# Reshaping a nanobody against an AsnC family transcriptional regulator

The starting design was a 118-residue nanobody that sat against a helix and the following loop of its target, an AsnC family transcriptional regulator.

Target sequence: MSTCVFIQIRCRPGSTYRVAEEVALREIHSELYSTSGDYDLLMKLYIPSGKDIGVYINDNLLDIEGIERSLTTMTFKAF

Starting nanobody: QVQLQESGGGLVQAGGSLRLSCAASAAPIEFYSMGWYRQAPGKERAAAAAATTSGRPYAADSVKGRFTISRDNAKNTVYLQMNSLKPEDTAVYYCAALDKDDLNKRYWGQGTQVTVSS

This is the structural model for those sequences.
Amino acid sequence: MSTCVFIQIRCRPGSTYRVAEEVALREIHSELYSTSGDYDLLMKLYIPSGKDIGVYINDNLLDIEGIERSLTTMTFKAF
Amino acid sequence: QVQLQESGGGLVQAGGSLRLSCAASAAPIEFYSMGWYRQAPGKERAAAAAATTSGRPYAADSVKGRFTISRDNAKNTVYLQMNSLKPEDTAVYYCAALDKDDLNKRYWGQGTQVTVSS
């Protein structure tokens, strides 16, 4: 069973589209949006069962140049 | 809209090499992020190797150091050099072009089978 998480990504000024392009190219997300506020991108993704969530995100996302910080929100139940 | 056709797949023994080609038509590839994606039997399609429009490369951990993506804009063609092939690399390989103006739009080729025997 995969785990659904949401990740908000804050990008270095001027790099948001480049970061979005790299995320999209890797096809790790199910949905990806630009957002207003303290973060620049919101993505929904499913983490494969048996994977450590933090390790998976680090290995598949956080090596992208231009990410300043991220916030992962775990989910428990879809209504 | 860009149209893509893969070639170069086939049967190869473990440890061998293959070079896949993705010929594009109807639009120049220089304006697209390009990637190679693979789907093994019973699994979801996943990125193998890709590069942004500026050429920044990506390779999945399982193929890092073994697969190299390149493009030739003059020939409107993207390549995947696959070295040190393993049986777990057996999959249908798809070329895809990612629209820089709408990241939700992808254009896919028909796929080429790669089979690696032990």

Residues are numbered sequentially along each chain, without an antibody numbering scheme. All structures and binding outcomes here were computer predictions, not measurements.

The nanobody's three binding loops, CDR1 to CDR3, gathered around Glu21, Ala24 and Leu25 of the target helix. Its framework also took part, with Tyr37, Arg45 and Trp108 meeting Glu27 in the target loop.

## 1. Position 106

The first mutant changed arginine 106 to alanine in CDR3. The arginine had packed against target Glu27, formed a salt bridge with it, and hydrogen-bonded to the backbone of target Ala24. The mutant was expected to be a far weaker binder than the start. No reliable pose emerged, suggesting that this design depended on a side chain reaching Glu27.

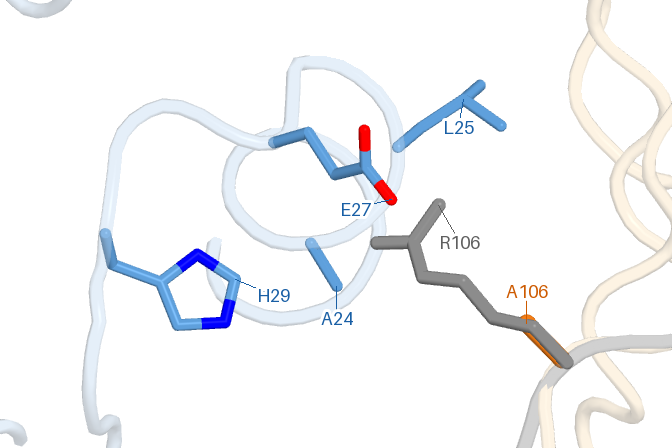
Arginine 106 to alanine on the earlier pose, with the old side chain gray, the new one orange, and target Ala24, Leu25, Glu27 and His29 blue. Each close-up shows one of several predicted models, with close polar atoms joined by dashes; the discussion ignores those that don't recur across predictions.

## 2. Positions 102 and 106

Arginine 106 to alanine was next paired with aspartate 102 to asparagine, at a CDR3 site without lasting target contact. Again a far weaker binder was expected, with no dependable pose. Removing the nearby negative charge apparently could not compensate for the arginine.

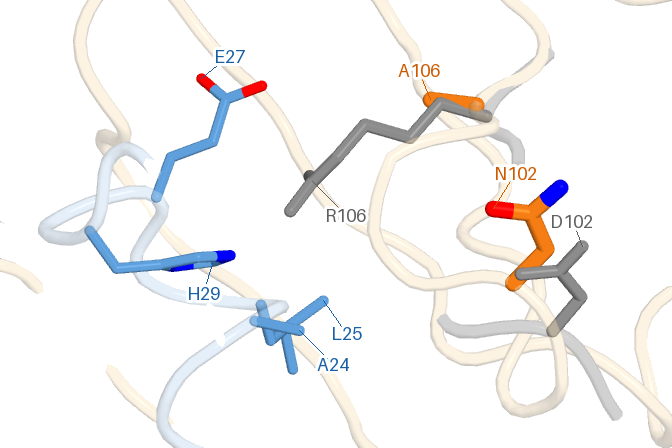
Arginine 106 to alanine and aspartate 102 to asparagine on the earlier pose, with target Ala24 and Glu27.

## 3. Positions 51 and 103

This mutant changed alanine 51 to leucine in CDR2 and leucine 103 to tryptophan in CDR3. Ala51 had grazed target Leu25, while Leu103 had rested on target Tyr17, Ala20, Glu21 and Ala24. It was expected to be a stronger binder and became the best design so far.

Trp103 lay against target Ala20 and Glu21, and Leu51 remained peripheral. Binder Tyr37 gained packing with target Leu25, and binder Asn104 a hydrogen bond to target His29. Binder Lys100 lost its hydrogen bond to target Tyr17, and binder Arg106 its salt bridge. The large ring may have reseated CDR3, though neither replacement was tested alone here.

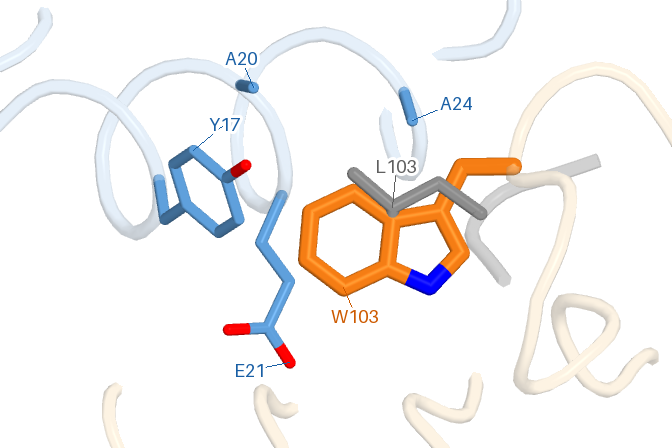
Leucine 103 to tryptophan beside target Tyr17, Ala20, Glu21 and Ala24.

## 4. Positions 58 and 98

Tyrosine 58 to glutamate in CDR2 came with leucine 98 to valine in CDR3. Tyr58 had leaned on target Arg26, and Leu98 on target Ala24 and Leu25. Compared with the best design so far, this was expected to be a far weaker binder. Its placement was uncertain. Glutamate can pair with arginine, but lost packing probably outweighed any attraction.

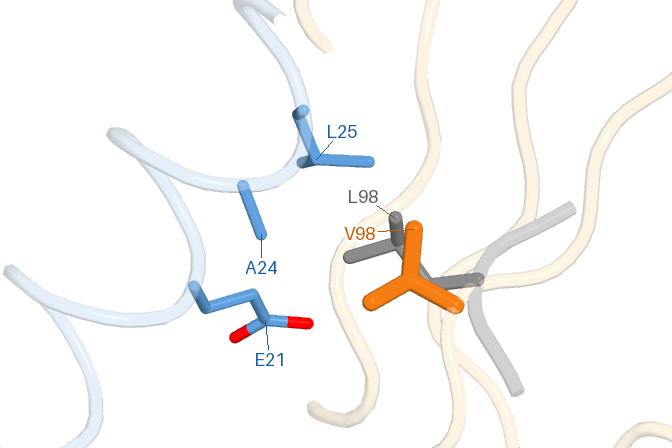
Leucine 98 to valine near target Glu21, Ala24 and Leu25.

## 5. Positions 34, 51, 56 and 104

The replacements spanned all three loops: methionine 34 to glycine, leucine 51 to proline, arginine 56 to aspartate and asparagine 104 to proline. The first two sites had only brushed target Leu25. Arg56 had formed salt bridges with target Glu22 and Glu65, and Asn104 hydrogen bonds with target His29 and Leu32.

A much weaker binder was expected, and no convincing complex formed. Aspartate may have repelled the glutamates, while glycine and the prolines could have disturbed the fold.

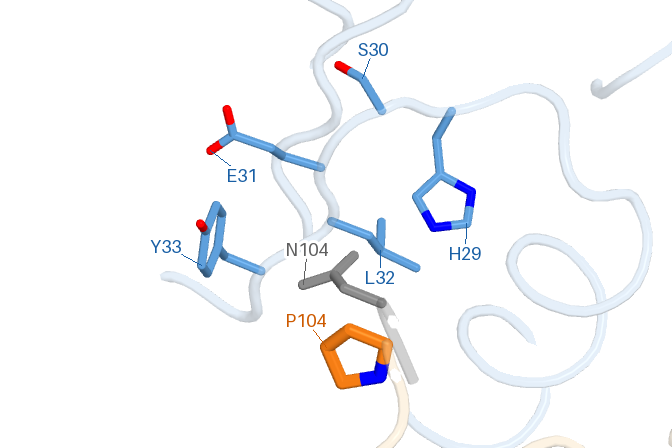
Asparagine 104 to proline on the earlier pose, beside target His29 through Tyr33.

## 6. Position 106

Arginine 106 to leucine replaced a side chain that still touched target Glu27 and hydrogen-bonded to target Ala24. The mutant was expected to bind about as well, and was not kept. Leucine lost the hydrogen bond but still packed against Glu27, so positive charge seemed unnecessary here.

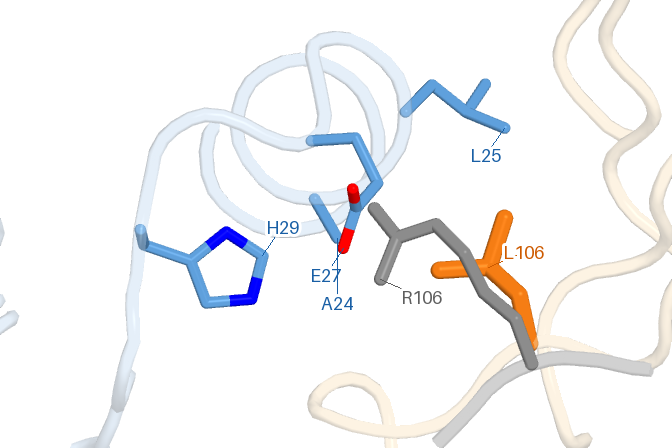
Arginine 106 to leucine near target Ala24 and Glu27.

## 7. Position 103

Tryptophan 103 to lysine exchanged the ring lying on target Ala20 and Glu21 for a flexible, charged chain. This was expected to be a far weaker binder and could not be placed reliably. Despite the nearby glutamate, the site appeared to prefer a broad nonpolar surface.

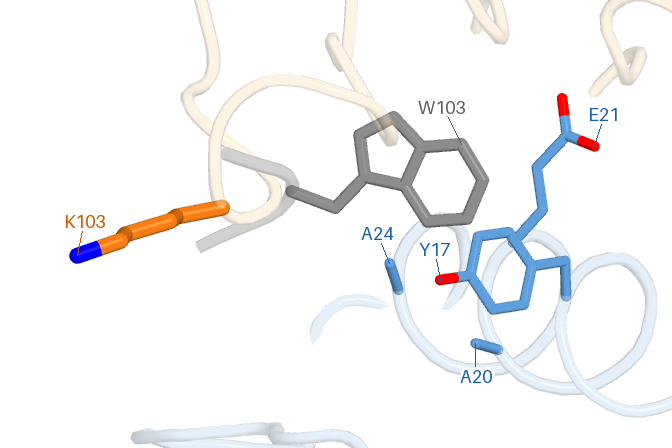
Tryptophan 103 to lysine on the earlier pose, near target Ala20 and Glu21.

## 8. Position 58

Tyrosine 58 to glutamine altered only the residue resting against target Arg26. The expectation was a much weaker binder, without a settled pose. An aromatic ring offers arginine a flat face, which glutamine probably could not match.

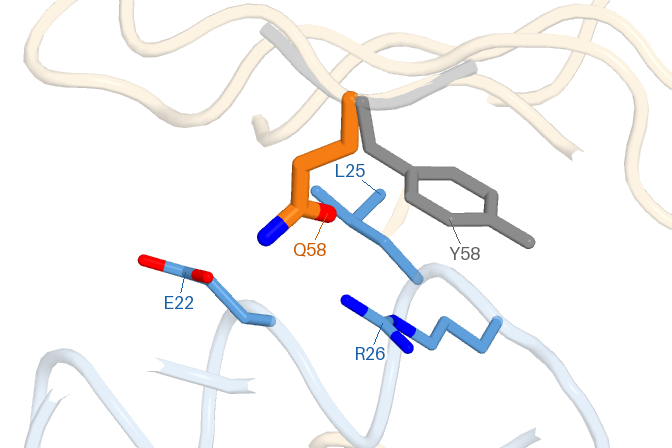
Tyrosine 58 to glutamine on the earlier pose, with target Glu22, Leu25 and Arg26.

## 9. Positions 98 and 103

Leucine 98 to tryptophan and tryptophan 103 to phenylalanine changed the residues covering target Ala20, Glu21, Ala24 and Leu25. The mutant was expected to be a weaker binder.

Trp98 kept the leucine's partners, and Phe103 additionally reached target Tyr17, Ala24 and His29. However, the nanobody shifted, and its Tyr37 and Ala47 lost their packing against target Leu25 and Arg26, respectively. Extra bulk at 98 may have pushed the framework away.

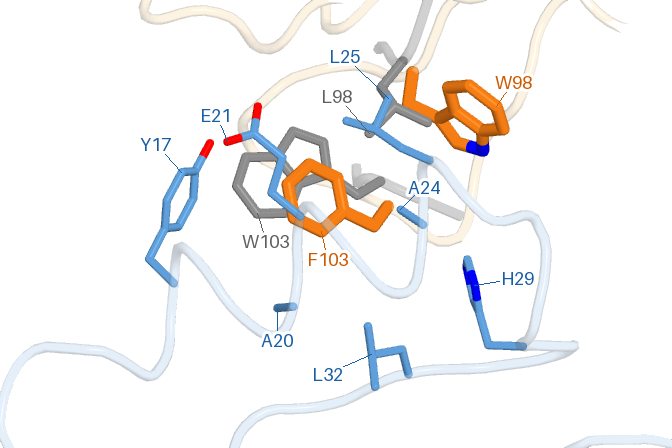
Tryptophan 103 to phenylalanine and leucine 98 to tryptophan, with target Tyr17, Ala24, Leu25 and His29.

## 10. Positions 31, 33, 98 and 103

This mutant combined phenylalanine 31 to leucine and serine 33 to histidine in CDR1 with leucine 98 to proline and tryptophan 103 to proline. Phe31 had no steady partner, Ser33 had hydrogen-bonded to target Glu21, and the other two had covered the target helix. It was expected to be a far weaker binder and had no trustworthy pose. The prolines plausibly removed packing and distorted CDR3, while histidine may have crowded the helix.

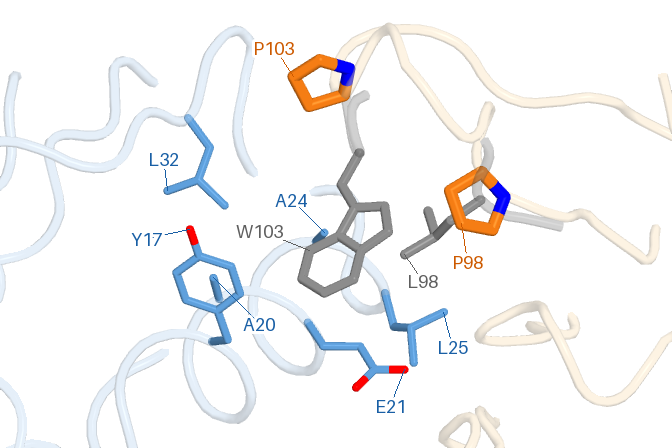
Tryptophan 103 to proline and leucine 98 to proline on the earlier pose, near target Ala20, Glu21, Ala24 and Leu25.

## 11. Positions 98 and 104

Leucine 98 to isoleucine accompanied asparagine 104 to threonine. Leu98 had touched target Ala24 and Leu25, and Asn104 target His29, Glu31 and Leu32. A weaker binder was expected.

Ile98 retained only Leu25, and Thr104 had no lasting contact. Binder Lys64 gained a salt bridge to target Asp63, but binder Asp61 approached the like-charged target Asp59. Both new side chains branch near the backbone and may have lacked the necessary reach.

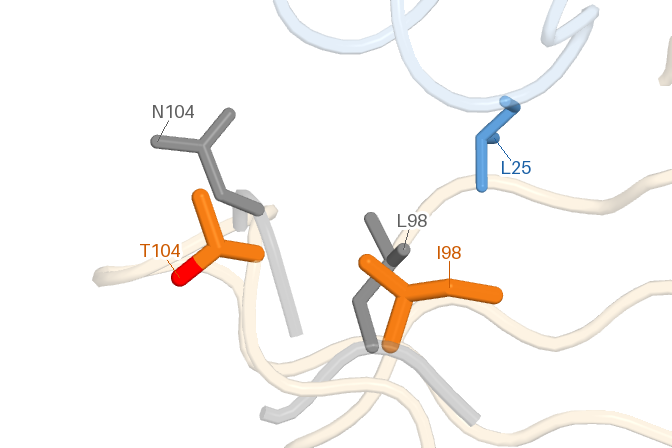
Asparagine 104 to threonine and leucine 98 to isoleucine with target Leu25, the old binder overlaid on the new pose.

## 12. Position 33

Serine 33 to valine changed a residue that lay against target Glu21 and Leu25 and hydrogen-bonded to the former. The mutant was expected to be a far weaker binder, with no reliable placement. The branched side chain was probably too bulky so close to the helix.

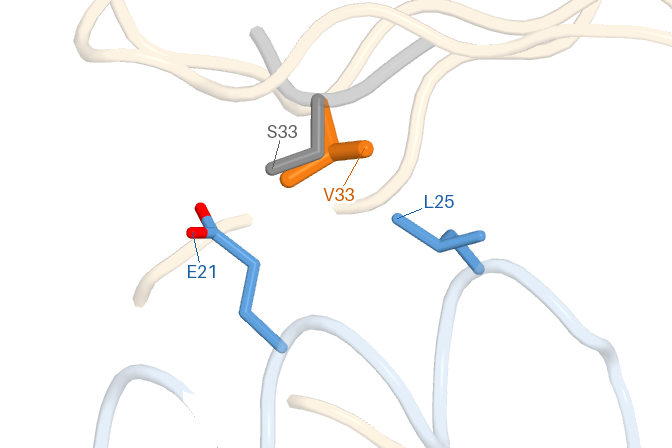
Serine 33 to valine beside target Glu21 and Leu25.

## 13. Positions 56 and 106

Next came arginine 56 to tyrosine and arginine 106 to asparagine. Arg56 had paired with target Glu22 and Glu65 beside target Arg18, and Arg106 had touched target Ala24 and Glu27. A much weaker binder was expected, and its pose was unresolved. The new side chains may have fitted poorly, but their effects could not be separated.

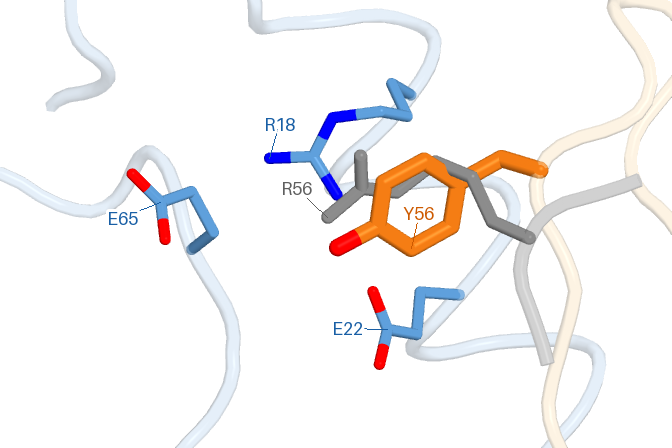
Arginine 56 to tyrosine among target Arg18, Glu22 and Glu65.

## 14. Positions 35, 51, 52 and 58

Glycine 35 to glutamate in CDR1 joined leucine 51 to proline, threonine 52 to valine and tyrosine 58 to arginine in CDR2. The first two sites had skimmed target Leu25, Thr52 had touched target Glu21, and Tyr58 target Arg26. This was expected to be a far weaker binder and found no credible pose. Possible causes included repulsion from Arg26, a buried glutamate and backbone strain from proline.

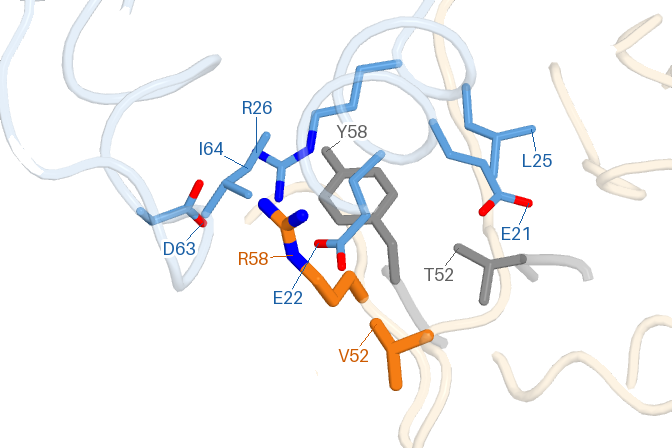
Tyrosine 58 to arginine and threonine 52 to valine on the earlier pose, with target Glu21, Leu25 and Arg26.

## 15. Position 33

Serine 33 to glycine removed the side chain that hydrogen-bonded to target Glu21 and touched target Leu25. The mutant was expected to be a far stronger binder and became the best design so far.

Gly33 itself made little contact, but binder Thr53 and Leu98 now packed against Glu21, and binder Trp103 traded Glu21 for target Tyr17. The freed space probably let the helix settle closer, which outweighed the lost hydrogen bond.

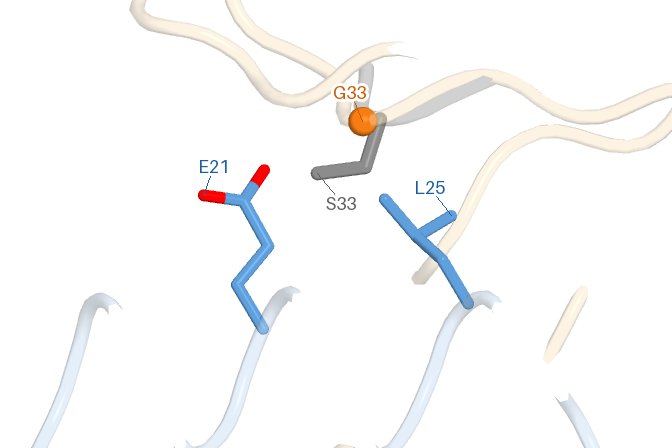
Serine 33 to glycine beside target Glu21 and Leu25.

## 16. Positions 53, 56, 105 and 106

The replacements were threonine 53 to histidine, arginine 56 to serine, lysine 105 to arginine and arginine 106 to alanine. Thr53 had hydrogen-bonded to target Glu21, and Arg56 had met target Arg18, Glu22 and Glu65. Lys105 had no steady partner, while Arg106 had touched target Ala24 and Glu27. Expected to be a stronger binder, this mutant became the best design so far.

His53 kept the threonine's contacts, and the other three made no lasting ones. Binder Trp103 and Trp108 lost packing with target Ala24 and Glu27, respectively. The contacts did not readily explain the gain, although relief of repulsion from Arg18 may have helped.

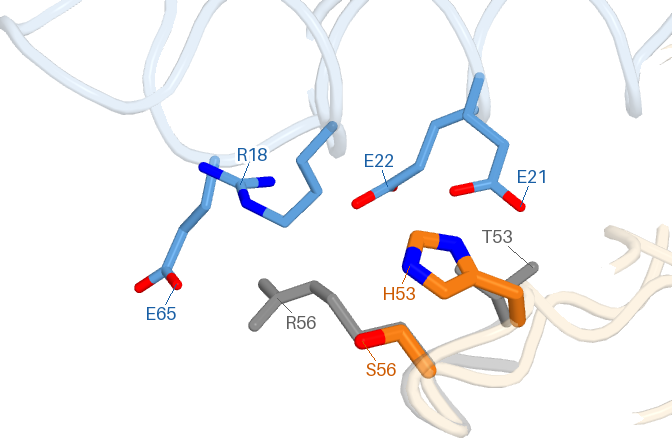
Threonine 53 to histidine and arginine 56 to serine, with target Arg18, Glu21, Glu22 and Glu65.

## 17. Positions 33 and 103

Glycine 33 to serine and tryptophan 103 to leucine restored two starting residues. By now, Gly33 made a backbone hydrogen bond to target Glu21, and Trp103 spanned target Tyr17 and Ala20 in the helix and Leu32, Tyr33, Ser34 and Leu41 in the strands. A far weaker binder was expected.

Ser33 hydrogen-bonded to Glu21, but Leu103 reached only Ala20 and Glu21, and binder His53 and Leu98 stopped packing against Glu21. Renewed crowding and lost strand coverage may both have contributed.

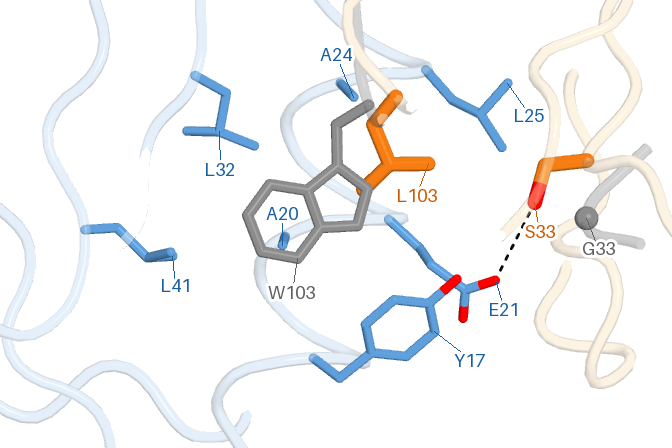
Tryptophan 103 to leucine and glycine 33 to serine, with target Tyr17, Glu21, Leu32 and Leu41.

## 18. Position 51

Leucine 51 to alanine reverted a residue that only grazed target Leu25. The mutant was expected to be a comparable binder, so leucine stayed. Alanine made equally little contact, suggesting that tryptophan had supplied the third mutant's gain.

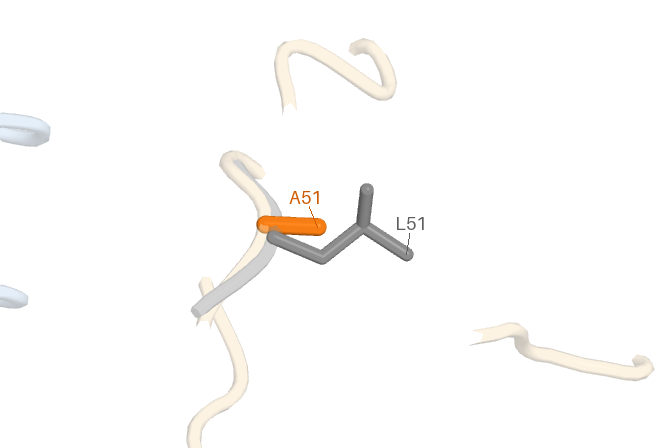
Leucine 51 to alanine, with no target residue close enough to draw.

## The final design and what the predictions favor

The best design overall was mutant 16, expected to be a far stronger binder than the start. It carried Gly33, Leu51, His53, Ser56, Trp103, Arg105 and Ala106.

Final nanobody: QVQLQESGGGLVQAGGSLRLSCAASAAPIEFYGMGWYRQAPGKERAAAAALTHSGSPYAADSVKGRFTISRDNAKNTVYLQMNSLKPEDTAVYYCAALDKDDWNRAYWGQGTQVTVSS

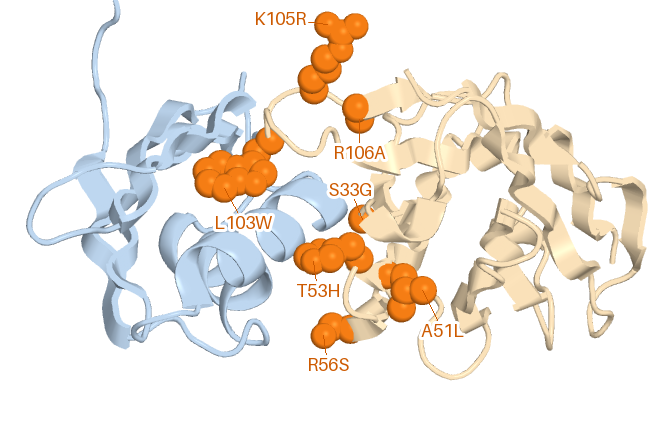
The final complex, with the target pale blue, the binder pale orange and side chains that differ from the start as orange spheres.

The predictions favor a close fit around target Glu21 and Leu25. On the binder, that means glycine at 33, leucine at 98 and a hydrogen-bonding partner for Glu21 at 53. They also favor tryptophan at 103 to span the target's helix and strands, asparagine at 104 to reach the backbone of target Leu32, and tyrosine at 58 against target Arg26. Binder Tyr37 and Arg45 held target Glu27 but were never varied.

Binder position 51 accepted alanine or leucine. The arginines at 56 and 106 depended on context: alanine at 106 was very costly at the start, yet the final design lacked both arginines. The predictions argue against a side chain at 33, against trading the rings at 58 and 103 for polar or charged chains and, less certainly because they came only in combinations, against introducing prolines into the binding loops.